# A three-helix minibinder against a MarR family regulator

## The starting design

The starting design is a 67-residue minibinder that lays its long third helix across a largely hydrophobic surface of its target, a MarR family transcriptional regulator from Mageeibacillus indolicus. The structures and binding effects described here are all computed, and none comes from experiment.

Target sequence: MLDRLTDEFQQIGVRINGILDEITKDEPLSRNEVLILFHLYYSGTMSIKEMTTFLHANQGNTSTTCKRLGNLGFVRRVRSATDERSVELHLSEEGRDKCDHLKGKIYGKLEIREDDLDELLHNAQSINAVLARVLDNICQD

Starting design: SLEKLKKVLPPKELVKLMVDQQEIADDEDDDSEDAKKRKKIARFIAMAAREILYLLPLLDIAFDPNN

Folding the sequences together gives this model.
């Protein structure tokens, strides 16, 4: 059962990557750069370590990618006030504007029906609810 | 809208779940059979949370009446 669920989620990841490849085809940004921008846009500021976990990458590659986004003006890297060894990533105003542009590109390139989006949302909510219950049961000890 | 989406799928809670479970999955100090099972479950939960976070741009479009 768990192996089948893992295979299904891996396949979802492949399809999401395909969508991201299509919307970034004409952009000077890589797939991971777009993922970083959207993650900051929706989830807020975070450390390079947290971003590395999100990308399922290594910290060196994440740091290099975030440095390039900084040079482009989309991301600011700030040493943590509470842990000077940690670097926090902030989305700039230009980065936010870029995310708004990319969202419009997704909508224009992907002729996604409202019914399909509603179904996707319902399924994502169901997955999230199950994960929350599983986590609660595990943590009761 | 973005506010509505965050209420239904809170991104900061998903990030915390993903990070905490990935740390369990990556723990190399415990290789008992029970630990191997917990690591397998944790790896799945971290991956599932990650994939939901990847979907947020698509889901946000569903809530934006101007798109």
């Amino acid at each position: 059962m768990l192996d089948r669920l893992t295979d299904e989620f891996q396949q979802i990841g492949v399809r999401i990557n395909g969508i991201l490849d299509e919307i970034t085809k004409d952009e000077p940004l890589s797939r991971n750069e777009v993922l970083i921008l959207f993650h900051l846009y929706y989830s807020g500021t975070m450390s390079i370590k947290e971003m590395t976990t999100f990308l399922h990458a290594n910290q060196g590659n994440t740091s290099t990618t975030c440095k390039r986004l900084g040079n482009l003006g989309f991301v600011r890297r700030v040493r943590s006030a509470t842990d000077e060894r940690s670097v926090e990533l902030h989305l700039s105003e230009e980065g936010r504007d870029k995310c708004d542009h990319l969202k419009g590109k997704i909508y224009g390139k992907l002729e996604i029906r409202e019914d399909d989006l509603d179904e996707l949302l319902h399924n994502a909510q169901s997955i999230n609810a199950v994960l929350a219950r599983v986590l609660d049961n595990i943590c009761q000890d | 809208s973005l506010e509505k989406l965050k209420k239904v799928l809170p991104p900061k809670e998903l990030v915390k779940l993903m990070v905490d479970q990935q740390e369990i999955a990556d723990d190399e100090d415990d290789d008992s059979e029970d630990a191997k099972k917990r690591k397998k479950i944790a790896r799945f939960i971290a991956m599932a949370a990650r994939e939901i976070l990847y979907l947020l741009p698509l889901l946000d479009i569903a809530f934006d009446p101007n798109n």

Early in binder helix 3, Phe44, Met47 and Ala48 gather around the target's Phe9. Midway along, binder Arg50, Leu53 and Tyr54 meet target Phe54, while the far end reaches target Phe38, Tyr42, Tyr107 and Leu117. Helix 2 lies beside the target's Glu50, Thr53 and Phe54, and helix 1 adds peripheral contacts. Salt bridges join binder Glu23, Lys40 and Asp60 to target Lys49, Asp3 and Lys103, respectively.

Each variant carries a single binder mutation, chosen by a script, and is compared with the best design so far.

## The middle and far end of helix 3

With p.Pro57Ile, in helix 3, the design is predicted to bind better. Proline touches the target's Phe38 and Tyr42; isoleucine keeps both and adds His39 and Phe54. The branched hydrocarbon probably fills this aromatic patch more fully, and it also restores the backbone NH that proline denies a helix. This variant becomes the best design so far, and Ile57 is carried forward.

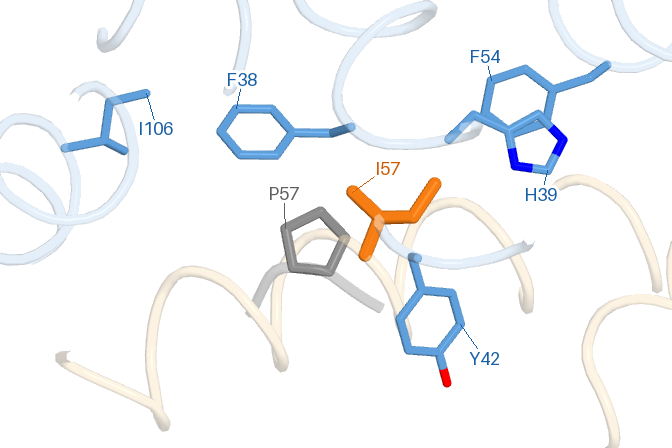
The p.Pro57Ile site with target Phe38, His39, Tyr42, Phe54 and Ile106; in close-ups the old side chain is gray, the new one orange and the target's residues blue. Only one of the repeated predictions is pictured each time, with dashes for its possible hydrogen bonds; a bond that most other predictions lack is treated as absent in the text.

At the end of helix 3, p.Phe63Tyr leaves predicted binding about the same. The ring still rests against target Leu117, and the added hydroxyl forms a hydrogen bond with Asp118. That bond may do little more than replace those both groups would make with water. Phe63 stays.

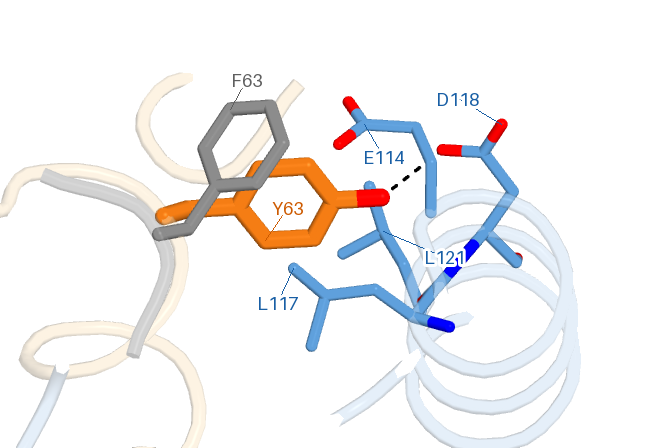
Position 63 in p.Phe63Tyr, with target Glu114, Leu117, Asp118 and Leu121.

The modelled interface deteriorates with p.Asp60Leu, also in helix 3. Aspartate lies against target Tyr42 and forms a salt bridge with Lys103. Leucine remains beside Tyr42, with a backbone hydrogen bond to it, but cannot pair with the lysine. The missing charge is a likely cause, and the mutation is dropped.

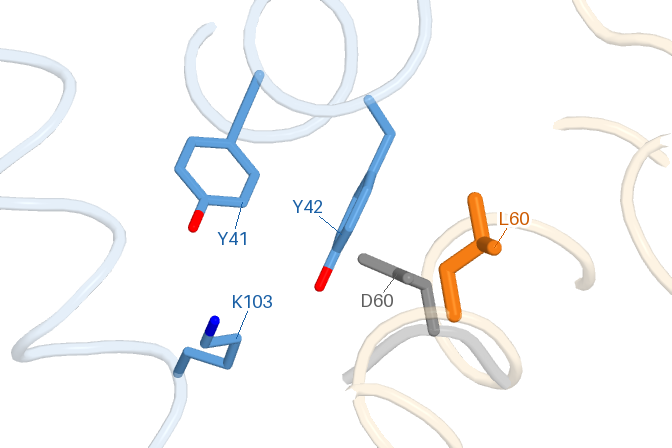
Target Tyr41, Tyr42 and Lys103 around p.Asp60Leu.

A smaller replacement, p.Asp60Ala, is also inferior by the score. Alanine makes the same contacts with target Tyr42 as leucine and likewise loses the bridge to Lys103. Since large and small nonpolar residues both fall short, the loss of the carboxylate explains the results better than size does. Asp60 is retained.

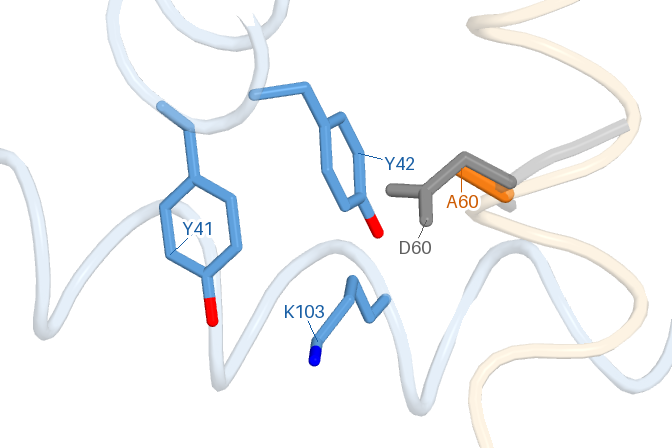
The p.Asp60Ala mutation beside target Tyr41, Tyr42 and Lys103.

Predicted binding is far weaker with p.Arg50His, midway along helix 3. Arginine lies against target Phe54 and His56. Histidine keeps both contacts and adds hydrogen bonds to His56 and the Phe54 backbone, but binder Tyr54 loses its own bond to that backbone. Disturbing this neighbour, or giving up arginine's reach and charge, may outweigh the new bonds. Arg50 remains.

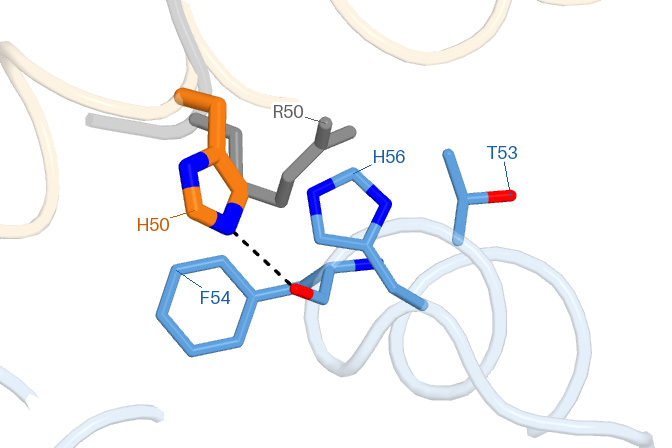
A close-up of p.Arg50His with target Thr53, Phe54 and His56.

The p.Leu56Tyr variant, in the same helix, scores about level with the best design so far. Leucine contacts target Tyr42, whereas tyrosine only grazes Asn128, and binder Leu55 gains a contact with target Ala124. The original contact at position 56 therefore seems dispensable, though with no gain the mutation is not adopted.

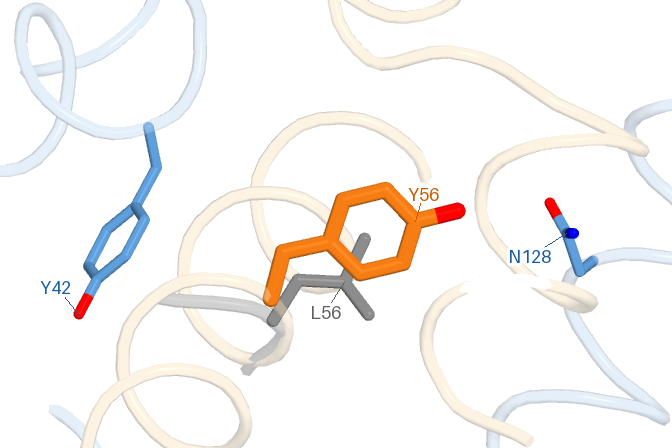
Position 56 in p.Leu56Tyr, with target Tyr42 and Asn128.

## The C-terminal tail and helix 2

In the binder's tail, p.Asn66Thr makes no appreciable difference to predicted binding. Neither asparagine nor threonine holds a lasting contact with the target, so the exchange of these small polar residues probably takes place mostly in solvent. It is not kept.

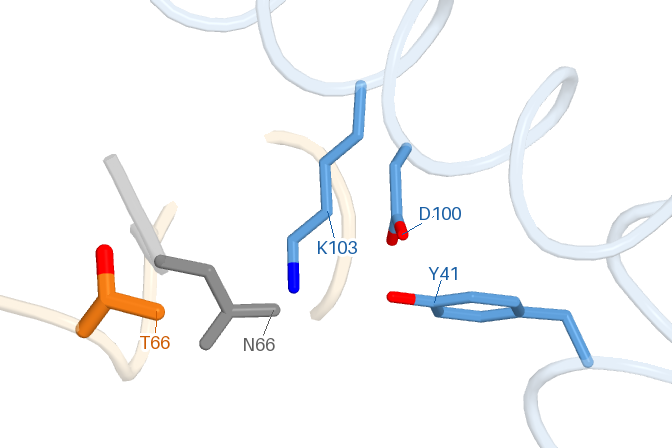
The p.Asn66Thr site, shown with target Tyr41, Asp100 and Lys103.

Lengthening the same side chain with p.Asn66Gln also leaves the score essentially unchanged. Glutamine finds no stable partner either. Elsewhere, binder Leu55 and Leu58 pick up target Leu120 and Leu20 while binder Pro65 leaves target Tyr107, to no net effect. Asn66 stays.

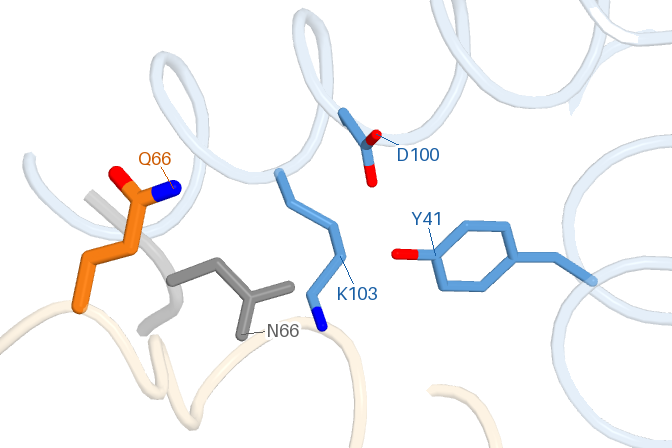
The p.Asn66Gln site, shown with target Tyr41, Asp100 and Lys103.

In helix 2, p.Val19Ser is predicted to bind about as well as the best design so far. Valine contacts target Glu50 and Thr53, while the smaller serine merely brushes Thr53, suggesting that this polar edge has little need of a hydrophobic partner. Contacts also rearrange in helix 1, where binder Leu2, Lys4 and Leu5 meet target Leu117, Leu121 and Leu120. The mutation is set aside.

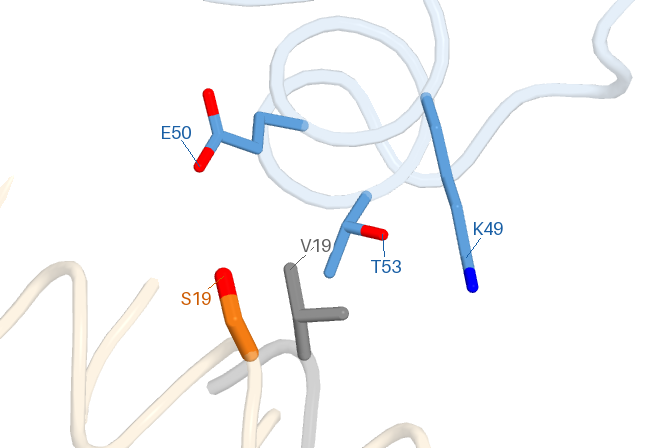
Target Lys49, Glu50 and Thr53 near p.Val19Ser.

The design is predicted to bind worse with p.Pro11Phe, at the start of helix 2. Proline sits against target Tyr42 and Ser43; phenylalanine contacts His39 and Tyr42 instead. Binder Lys12 loses its hydrogen bond to the backbone of target Thr45, and binder Val15 loses target Glu50. Proline suits the first turn of a helix, and the bulky ring may unsettle that turn. Pro11 is kept.

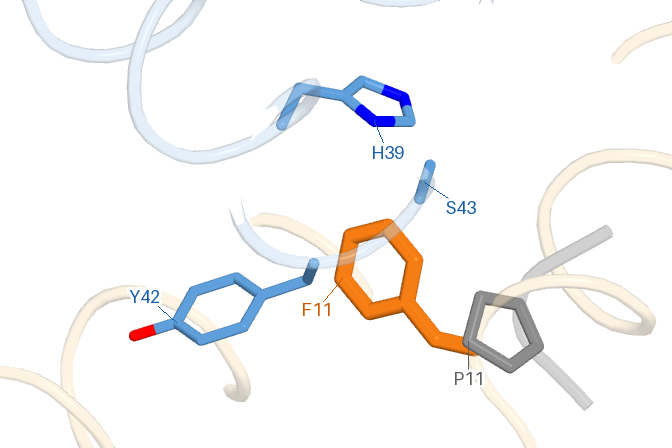
A close-up of p.Pro11Phe with target His39, Tyr42 and Ser43.

Further along helix 2, p.Met18Arg makes the modelled interface deteriorate sharply. Methionine lies against target Thr53 and Phe54. Arginine abandons both for His56, which it touches and hydrogen bonds to. Flexible, nonpolar methionine appears to cover the Phe54 ring in a way that a charged side chain does not. Met18 remains in place.

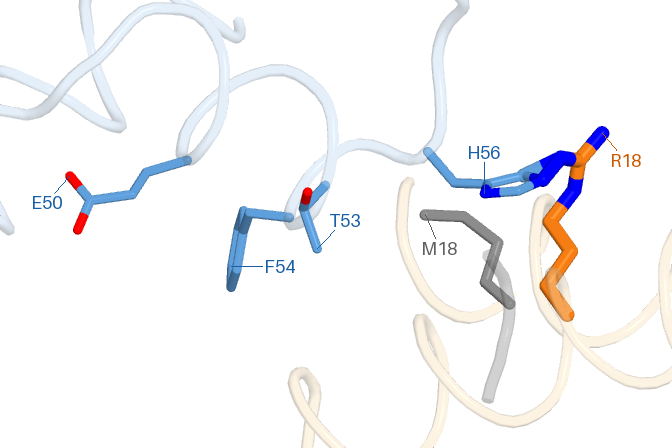
Position 18 in p.Met18Arg, with target Glu50, Thr53, Phe54 and His56.

Just beyond helix 3, p.Asp64Gln has no clear effect on the score. Aspartate makes only glancing contact with target Lys103, whereas glutamine lies against both Lys103 and Tyr107. Binder Pro65 loses Tyr107 at the same time, so one tail contact may simply replace another. The mutation is not carried forward.

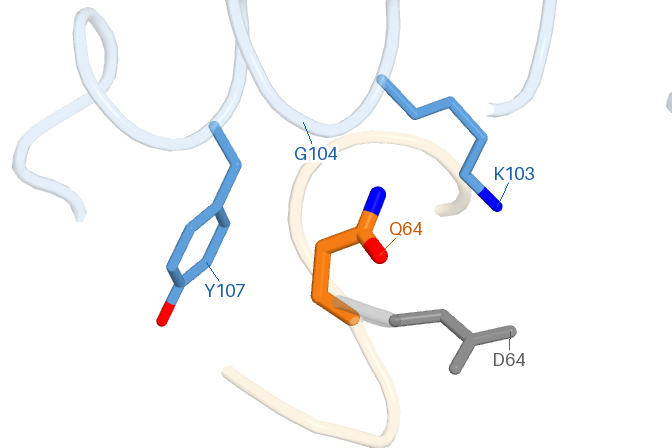
The p.Asp64Gln mutation beside target Lys103, Gly104 and Tyr107.

Predicted binding also holds steady with p.Pro65Tyr, at the next tail position. Proline touches target Tyr107, and tyrosine extends this to Lys103 and Gly104. The wider contact brings no advantage, perhaps because a flexible tail pays a price for being held still. Pro65 stays.

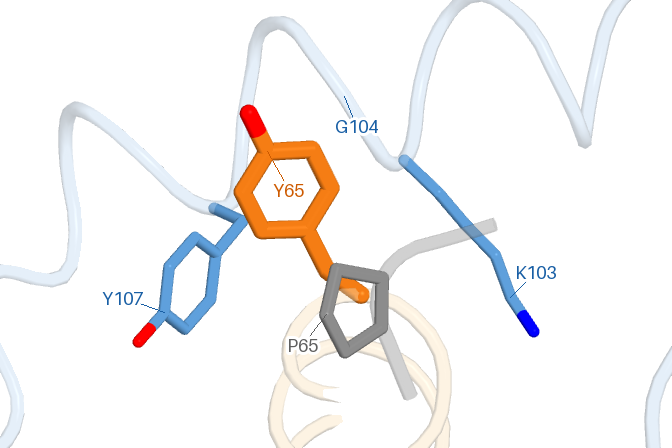
Target Lys103, Gly104 and Tyr107 around p.Pro65Tyr.

## Along the target-facing side of helix 3

Near the start of helix 3, p.Ile41Ala gives weaker predicted binding. Isoleucine rests on Ile138, near the target's C-terminus, which alanine can hardly reach. Trimming the side chain probably removes useful hydrophobic contact at this end of the interface, so Ile41 is retained.

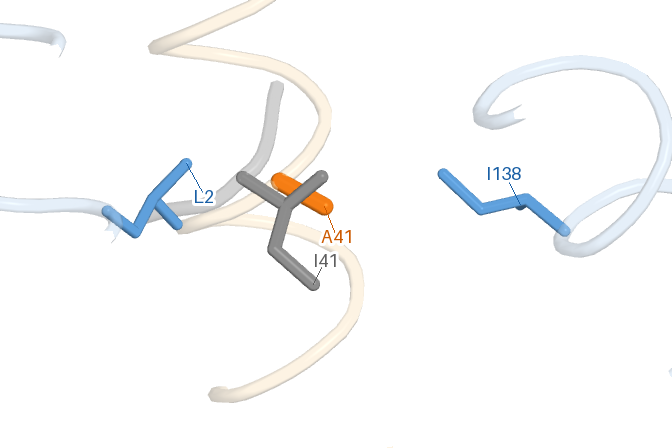
The p.Ile41Ala site with target Leu2 and Ile138.

The p.Glu51Tyr variant, in the middle of helix 3, is superior by the score. Glutamate lies against target Phe9, a nonpolar neighbour for a charged group. Tyrosine instead covers Gly13 and Ile16, where glycine's lack of a side chain plausibly leaves room for a flat ring. Binder helix 1 also gains contacts with target Leu117, Leu120 and Leu121, but these appear with the neutral p.Val19Ser too, making the ring the likelier explanation. Tyr51 joins Ile57 in the best design so far.

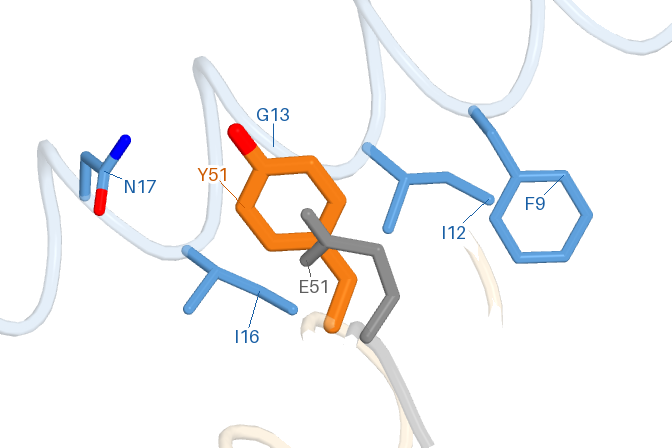
A close-up of p.Glu51Tyr with target Phe9, Ile12, Gly13, Ile16 and Asn17.

Toward the end of the helix, p.Ile61Leu is predicted to bind worse. Isoleucine nestles among target Phe38, Tyr42, Lys103, Ile106, Tyr107 and Leu110, and leucine keeps only Phe38 and Lys103. The backbone hydrogen bond from binder Asp60 to target Tyr42 also disappears. Because the two residues are isomers, this pocket seems to select for branching close to the backbone. Ile61 stays.

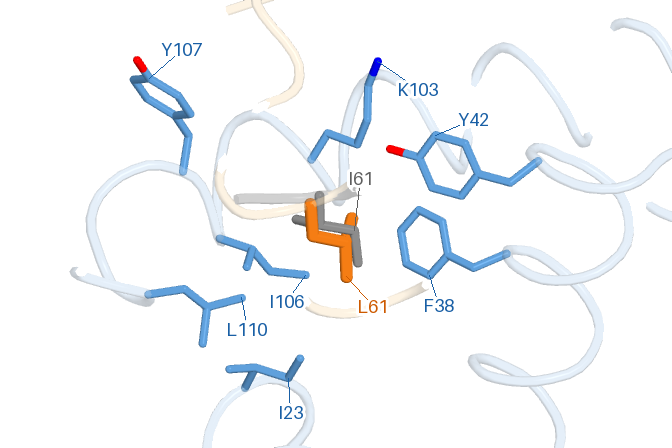
Position 61 in p.Ile61Leu, with target Ile23, Phe38, Tyr42, Lys103, Ile106, Tyr107 and Leu110.

Back in mid-helix, p.Leu55Gln is markedly inferior by the score. Leucine only lightly contacts target Ile16 and Leu120. Glutamine skims these along with Ile12, Asn123 and Ala124, and the binder settles into a different position on the target. An amide without a hydrogen-bond partner is probably costly in these mostly nonpolar surroundings, even though leucine's direct contacts look modest. The mutation is discarded.

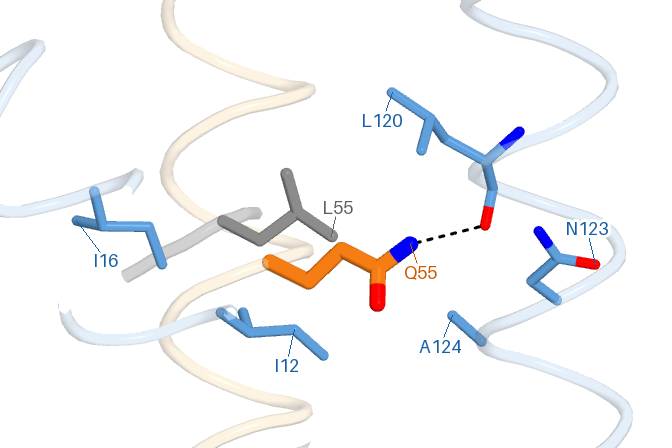
Target Ile12, Ile16, Leu120, Asn123 and Ala124 around p.Leu55Gln.

At the adjacent position, p.Tyr54Arg is predicted to bind much worse. Tyrosine contacts target Ile16, Leu35 and Phe54 and hydrogen bonds to the Phe54 backbone. Arginine loses Ile16, keeps the rest, and adds hydrogen bonds to target Asn17 and the backbone of target Leu55. These apparently cannot make up for removing a ring and placing a charge among hydrophobic residues. Binder Tyr54 is kept.

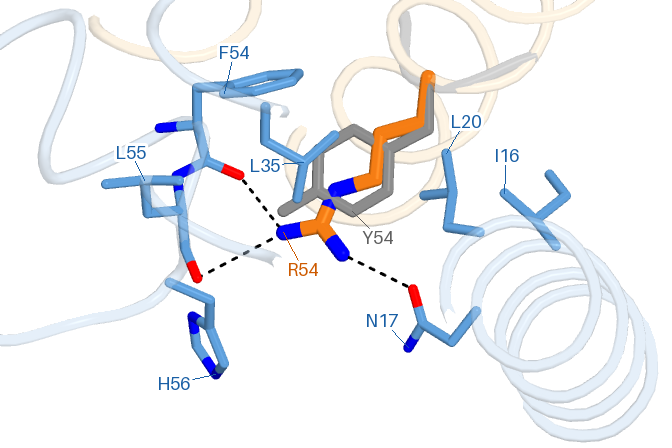
The p.Tyr54Arg site with target Ile16, Asn17, Leu20, Leu35, Phe54, Leu55 and His56.

With p.Ala62Leu, near the end of helix 3, the modelled interface deteriorates substantially. Alanine tucks against Leu110 and Ile112 in a target loop, whereas leucine loses both and contacts Leu117. The space beside the loop is probably too tight for the larger side chain. Ala62 is retained.

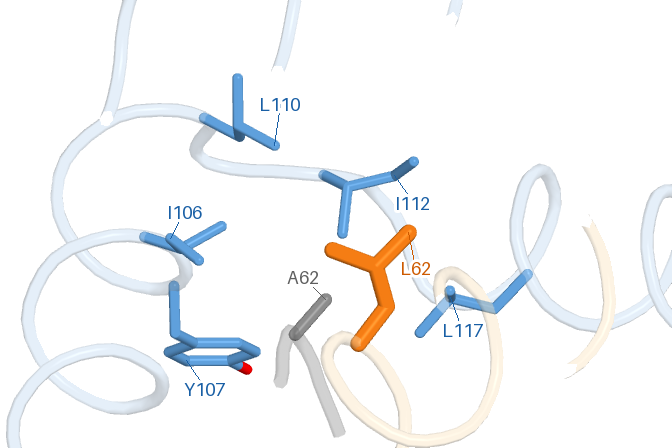
A close-up of p.Ala62Leu with target Ile106, Tyr107, Leu110, Ile112 and Leu117.

## The interface as a whole

The best design overall carries p.Pro57Ile and p.Glu51Tyr. It is far superior to the starting design by the score, and its interface is predicted with confidence.

Final design: SLEKLKKVLPPKELVKLMVDQQEIADDEDDDSEDAKKRKKIARFIAMAARYILYLLILLDIAFDPNN

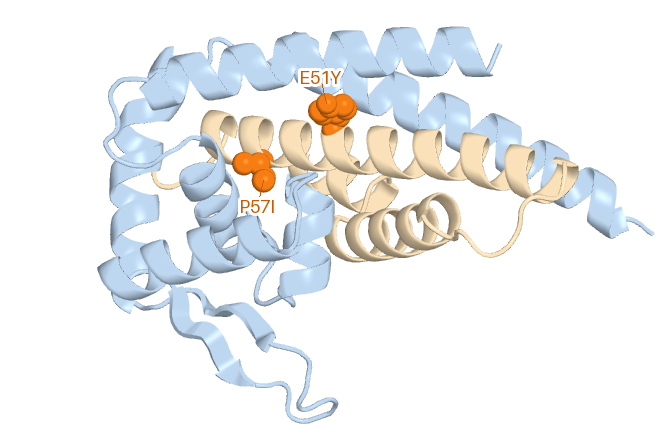
The whole final complex, with the target pale blue, the binder pale orange and the side chains that differ from the start as orange spheres.

The predictions favor a binder whose helix 3 presents closely fitted hydrophobic side chains. They prefer isoleucine at 57 against target Phe38, His39 and Phe54, and tyrosines at 51 and 54 on either side of target Ile16. Shape matters at the far end, where isoleucine at 61 fits the pocket around target Ile106 and a small alanine at 62 fits beside target Leu110 and Ile112. Binder Met18, Ile41 and Leu55 are best kept nonpolar and at their present size. Binder Phe44, Met47 and Ala48 still cover target Phe9, although no variant tests their contribution.

Around this core, the predictions favor keeping binder Pro11, Arg50 beside target Phe54 and His56, and the acidic Asp60 near target Lys103, although the salt bridge to that lysine comes from binder Asp64 in the final model. Binder positions 19, 56 and 63 to 66 tolerate the substitutions tried but gain nothing from them. The changes to avoid are charges or amides on the hydrophobic face, extra bulk at 11 or 62, and new hydrogen bonds that come at the expense of nonpolar fit.